Q: The target is an outer membrane protein assembly factor BamE domain-containing protein from Verrucomicrobiota: MMKAGRLQCVWLALGALLFSCTGERLTPANVDQVTEGMSKKQVESILGPPTSVETKDFMLLKRTTYVYRQSNGTVTVLFKDDKVAAKSSTLPPK

The starting antibody Fv, numbered sequentially along each chain, is: VH: QVQLQESGPGLVKPSETLSLTCTVSGGSINDQSLAWTWIRQSPGKGLEWIGHIRASGKTYYNPSLKSRLTISIDTSKTQFSLKLSSVTAADTAIYYCVRIDPRENIDIWGQGTMVTVSS VL: DIQMTQSPSSLSASVGDRVTITCQASQDILLELNWYQQKPGKAPKLLIYDAVSLQTGVPSRFSGSGSGTDFTFTISSLQPEDIATYFCQHLARSSSAFGGGTKVEIK

A model of the two together, with the target as the first chain:
């Protein structure tokens, strides 16, 4: 049972986690696993679904950015051609 | 090796139109992913992005200049140009043309040309 | 319209010192920020793109960090050849703007 003020997770009693919460997978260790060249699917398997997805069109052409927002920080992952190109995190270390 | 060279009058009278051309050599300007850019630099305002054009003809302008600004591209001449109307002394600057490749993260800058607005 | 506030406007440091320059955007620009170096009489040179990514051929003592509205550029150990003016540039939305610049000098 999740306490108030946390992201909720749903567990099914089949001996495995069938659902996951974005906040539970957004850890400094998991952010460190995200490396240049990864696909969107790979990033989602490590970090979970993003809080928001931004697409921008300007001199840098269309780009996709995943934003993961938590109370203790934000993780931003930039994709070019469906591959991780950059990331930034304000999550507390460790 | 792609090179960019600015050309145009170095002296323009107030209220007239500043007109510059950038000639691109060593490559074409047909690549739709490139931004053909004008940037200027003055002691009063530092570096200022003016705007850019893509090979399609789509333009993006600095909002502070948009009402006086036209950027054009001529792919057959491998050139792109800048027209800034109704100039004042505040438009005195070094003008650079710049090829920006956002996918490869490469800038190619011209050497710059000084334009003075003076009566 | 997105404004860039860069600080400090100038600084003086010794060889080997850590130098930090900041830019603040008036709106969220995600990672759409570059850092440039300009030496006297020359065109600016791109050092950092996408806020955090080091351009090819740029020494590893240069780095960028941040996202959203607050960005930092760091020279981990200042060298004599790093005397220059440094600028941030946003590329968000349908426009671009530069910060006011930071002139870096050696004591």
């Amino acid at each position: 049972m999740m306490k108030a003020g946390r992201l909720q997770c749903v567990w099914l009693a089949l001996g495995a986690l069938l659902f996951s919460c974005t906040g539970e997978r957004l850890t400094p260790a998991n952010v460190d696993q995200v490396t240049e060249g990864m696909s969107k699917k790979q990033v989602e398997s490590i970090l979970g679904p993003p809080t928001s997805v931004e697409t921008k069109d300007f001199m840098l052409l269309k780009r996709t950015t995943y934003v993961y927002r938590q109370s203790n920080g934000t993780v931003t992952v930039l994709f070019k051609d469906d591959k991780v190109a950059a990331k930034s995190s304000t999550l507390p270390p460790k | 090796q792609v090179q960019l060279q600015e050309s145009g009058p170095g002296l323009v009278k107030p209220s007239e139109t500043l007109s510059l051309t950038c000639t691109v050599s060593g490559g074409s300007i047909n690549d739709q992913s490139l931004a053909w850019t004008w940037i200027r630099q003055s002691p009063g305002k530092g570096l200022e992005w003016i705007g850019h054009i893509r090979a399609s003809g789509k333009t993006y302008y600095n909002p502070s200049l948009k009402s006086r600004l036209t950027i054009s591209i001529d792919t057959s001449k491998t050139q792109f140009s800048l027209k800034l109307s109704s100039v004042t002394a505040a438009d005195t600057a070094i003008y650079y043309c710049v090829r920006i490749d956002p996918r490869e993260n490469i800038d190619i800058w011209g050497q710059g040309t000084m334009v003075t607005v003076s009566s | 319209d997105i404004q860039m506030t860069q600080s400090p406007s100038s600084l003086s440091a010794s060889v080997g010192d850590r130098v930090t320059i900041t830019c603040q955007a008036s709106q969220d620009i995600l990672l759409e920020l570059n850092w440039y170096q300009q030496k006297p009489g020359k065109a600016p040179k791109l050092l950092i793109y996408d806020a955090v990514s080091l351009q090819t051929g740029v020494p590893s003592r240069f780095s960028g960090s941040g996202s959203g509205t607050d960005f930092t550029f760091t020279i981990s150990s200042l060298q004599p050849e790093d005397i220059a003016t440094y600028f941030c540039q946003h590329l968000a939305r349908s426009s671009s703007a530069f910060g006011g610049g930071t002139k870096v000098e050696i004591k």

A: All structures and effects here come from a structure prediction model, with no binding measurements behind them.

Q: What does the first round, L to V at light-chain position 30, do?

A: The leucine rests against target E54 and T65. The predicted effect is negative, so the starting design remains the current lead. Valine keeps only T65, perhaps because its short, branched shape fits less well.

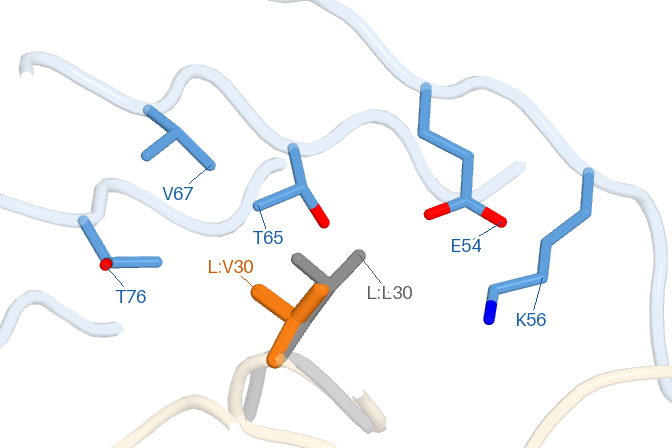
Light-chain L to V at position 30, with the old side chain gray, the new one orange, and target E54, T65 and neighbors blue. Each close-up shows one of several predicted models, with close polar atoms joined by dashes; the text counts only contacts that most of the models share.

Q: And L to I at light-chain position 31?

A: This leucine lies on target T76 and A86. The calculation disfavors the mutation. Isoleucine keeps both contacts and adds target L78, so the contacts alone don't explain the result.

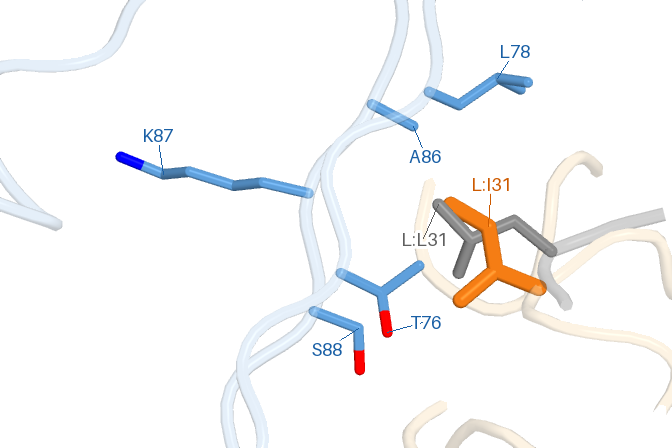
Light-chain L to I at position 31, near target T76, L78 and A86.

Q: What about S to D at heavy-chain position 33?

A: The serine has no consistent target contact. The predicted effect is neutral, and serine stays. Aspartate only grazes target L60, which offers its charge no partner.

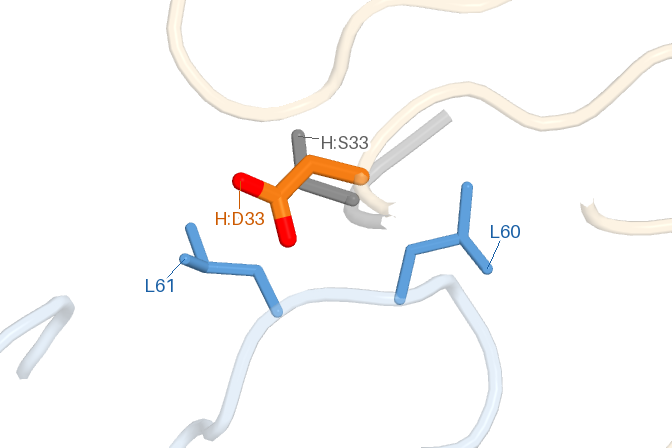
Heavy-chain S to D at position 33, near target L60 and L61.

Q: How does L to A at light-chain position 30 fare?

A: Replacing the leucine on target E54 and T65 makes little predicted difference, so the current lead stands. Alanine keeps T65, while light-chain R93 gains a salt bridge to target E54 that may compensate for the shorter side chain.

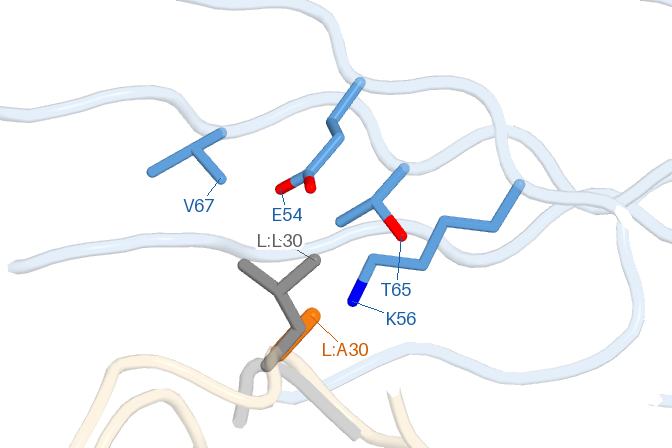
Light-chain L to A at position 30, near target E54 and T65.

Q: And L to F at light-chain position 30?

A: Against the same leucine on target E54 and T65, the calculation shows no preference, and leucine stays. Phenylalanine adds target V67, but light-chain D50 loses its salt bridge to target R63, possibly cancelling the gain.

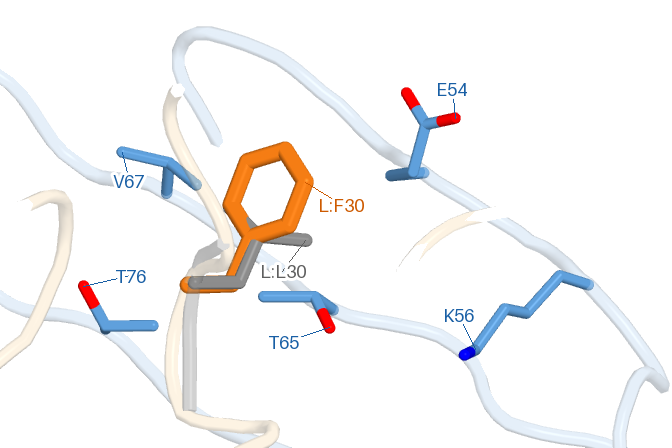
Light-chain L to F at position 30, near target E54, T65 and V67.

Q: What happens with R to F at heavy-chain position 54?

A: This CDR-H2 arginine brushes target F58 and M59. The mutation is predicted to stabilize the complex and joins the current lead. Phenylalanine settles against M59, although light-chain E32 loses its packing with target K56. An aromatic ring probably suits this hydrophobic target loop better than a charge does.

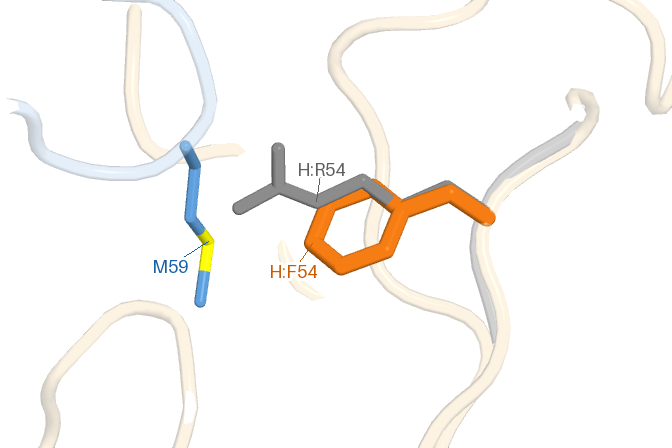
Heavy-chain R to F at position 54, near target M59, with the old binder overlaid on the new pose.

Q: And A to D at light-chain position 92?

A: The alanine, in CDR-L3, just reaches target F58. The predicted effect is positive, and the mutation is kept. Aspartate only skims target K56 and F58, but heavy-chain F54 now meets F58, and heavy-chain R103 forms a hydrogen bond to the target's L60 backbone and a salt bridge to its D81. The benefit may come from a better-seated interface and attraction to the lysine.

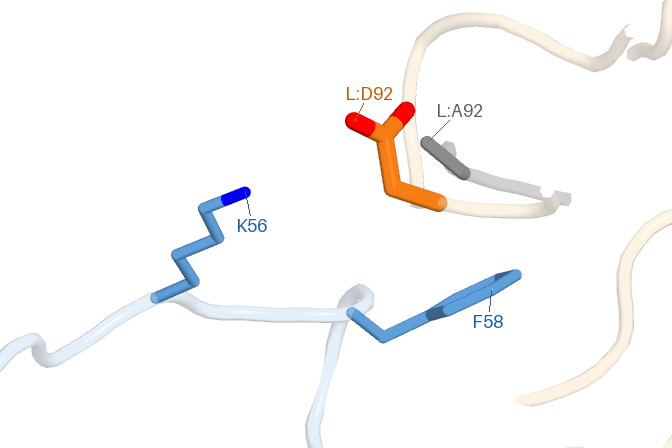
Light-chain A to D at position 92, near target K56 and F58.

Q: What does Q to L at heavy-chain position 32 do?

A: The glutamine lightly touches target M59. Predicted stability is essentially unchanged, so glutamine stays. Leucine grazes target M59 and L60, probably too lightly to bury much surface.

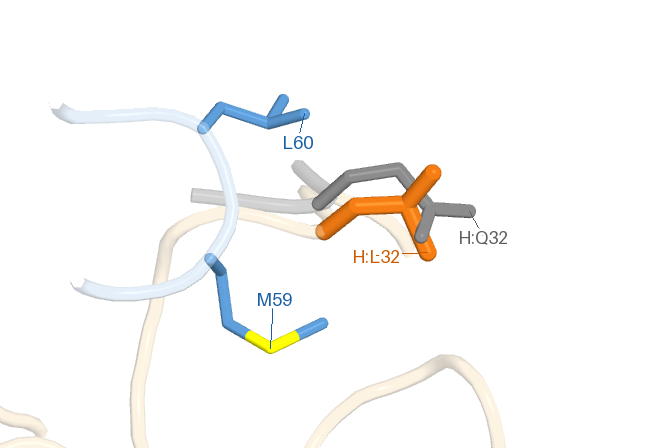
Heavy-chain Q to L at position 32, near target M59 and L60.

Q: How about L to T at light-chain position 31?

A: The leucine sits against target T76 and A86. The mutation is strongly disfavored by the calculation and is dropped. No reliable bound arrangement emerges, so there are no new contacts to describe. Threonine and isoleucine both branch near the backbone, which suggests that leucine's shape matters here.

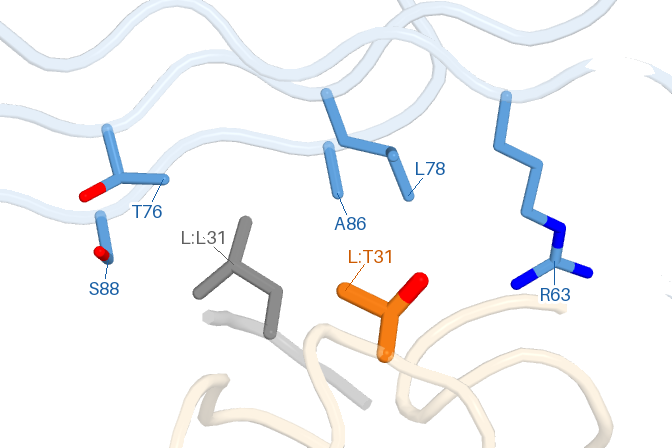
Light-chain L to T at position 31, with target T76, L78 and A86.

Q: And A to G at heavy-chain position 35?

A: In the current lead, the alanine contacts target F58. This round is predicted to be neutral, and alanine stays. Glycine scarcely reaches target M59. Heavy-chain I100 and P102 gain contact with that methionine while heavy-chain F54 loses target F58, apparently an even trade.

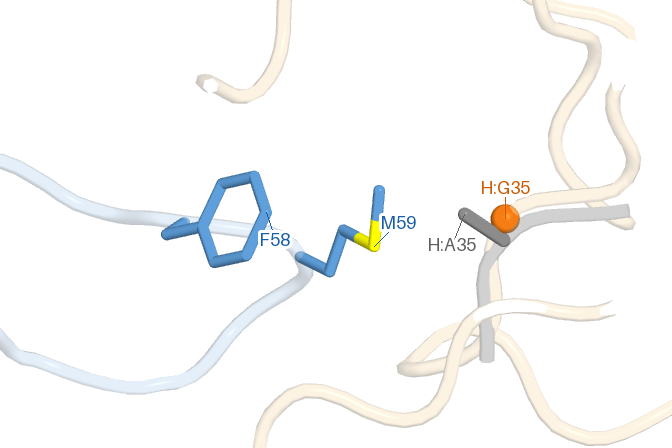
Heavy-chain A to G at position 35, near target F58 and M59.

Q: What about V to M at light-chain position 52?

A: This CDR-L2 valine skims target A86, K87 and S88. The mutation is predicted to destabilize the complex greatly and is discarded. Methionine presses against A86 alone; its length may sit poorly beside this strand.

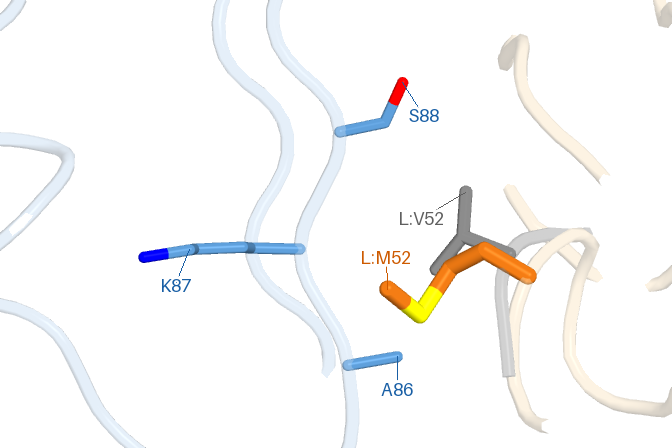
Light-chain V to M at position 52, near target A86, K87 and S88.

Q: How does R to E at light-chain position 93 fare?

A: The arginine lies against target F58. The calculation favors the mutation, which enters the current lead. Glutamate keeps F58, adds target M59 and hydrogen-bonds to the M59 backbone, while light-chain D92 gains a salt bridge to target K56. Unlike arginine, a glutamate side chain can accept a backbone hydrogen bond, and the charge reversal may make CDR-L3 more welcoming to the lysine.

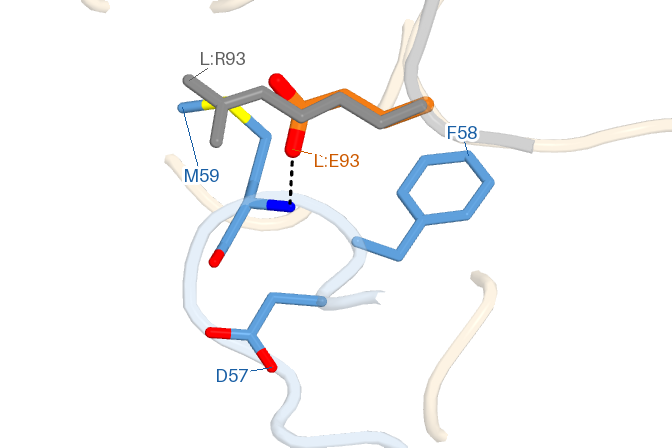
Light-chain R to E at position 93, near target D57, F58 and M59.

Q: And V to D at light-chain position 52?

A: The valine makes glancing contact with target A86, K87 and S88. The predicted effect is strongly negative, so valine stays. Aspartate grazes the same residues, and light-chain L31 gains target L78. These contacts don't explain the drop, though partly shielding a charge from water could be costly.

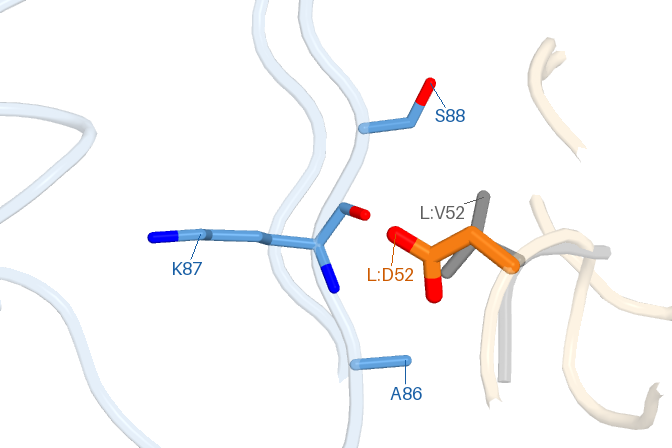
Light-chain V to D at position 52, near target A86, K87 and S88.

Q: What happens with R to S at heavy-chain position 103?

A: This CDR-H3 arginine hydrogen-bonds to the target's L60 backbone, leans on L61 and pairs with D81. The predicted effect is negligible, and arginine stays. Serine retains only a faint touch on L61, so those interactions may contribute little overall, as is common for exposed salt bridges.

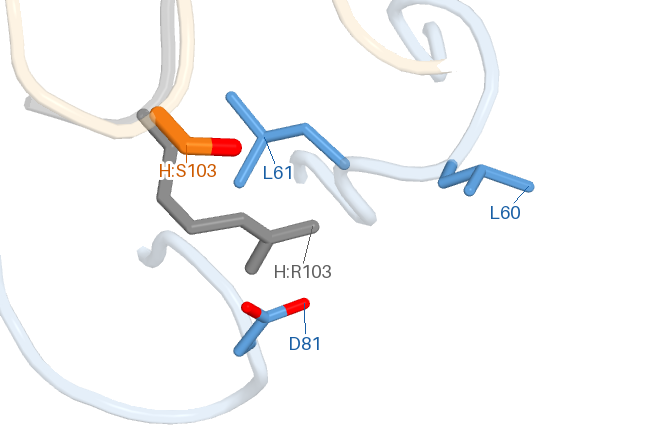
Heavy-chain R to S at position 103, near target L60, L61 and D81.

Q: And V to A at light-chain position 52?

A: The valine borders target A86, K87 and S88. The mutation is predicted to destabilize the complex and is not kept. Alanine brushes only K87 and S88. Light-chain D50 gains target A86, while light-chain E32 loses its packing and salt bridge with target R63. Since longer, charged and smaller replacements all fall short, valine may set the spacing here.

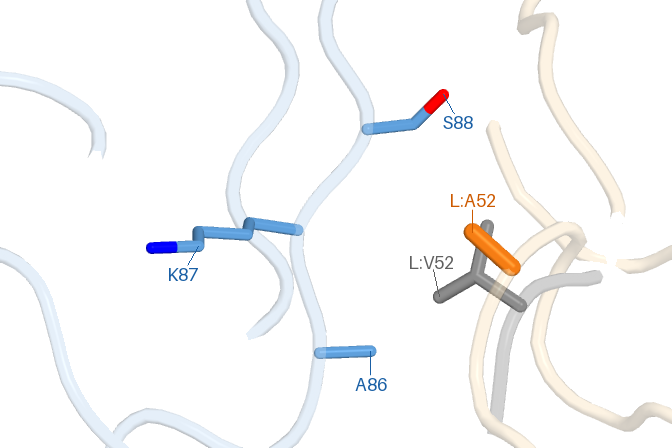
Light-chain V to A at position 52, near target A86, K87 and S88.

Q: Which design is best overall?

A: It combines R to F at heavy-chain position 54 with A to D at light-chain position 92 and R to E at light-chain position 93. The calculation strongly favors it over the start, and its interface is confidently predicted: VH: QVQLQESGPGLVKPSETLSLTCTVSGGSINDQSLAWTWIRQSPGKGLEWIGHIFASGKTYYNPSLKSRLTISIDTSKTQFSLKLSSVTAADTAIYYCVRIDPRENIDIWGQGTMVTVSS VL: DIQMTQSPSSLSASVGDRVTITCQASQDILLELNWYQQKPGKAPKLLIYDAVSLQTGVPSRFSGSGSGTDFTFTISSLQPEDIATYFCQHLDESSSAFGGGTKVEIK

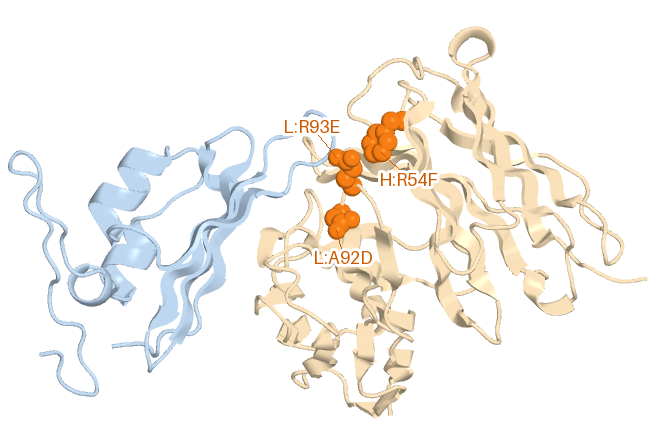
The final complex, with the target pale blue, the binder pale orange and the mutated side chains as orange spheres.

Q: What does this target want from a binder?

A: The predictions favor hydrophobic cover for the target's F58 and M59 loop, from heavy-chain F54 and P102 and light-chain L91, with light-chain E93 bonding to its backbone. They also favor acidic partners for its basic residues: light-chain E32 for target K56 and R63, light-chain D92 for target K56, and light-chain D50 for target K80, which heavy-chain N105 also hydrogen-bonds.

Along the target's strands, they prefer leucine at light-chain position 31 and valine at 52. The light-chain choices to avoid are isoleucine or threonine at 31; methionine, aspartate or alanine at 52; and valine at 30, where alanine and phenylalanine are tolerated. Heavy-chain positions 32, 33, 35 and 103 accept the mutations tried without predicted gain.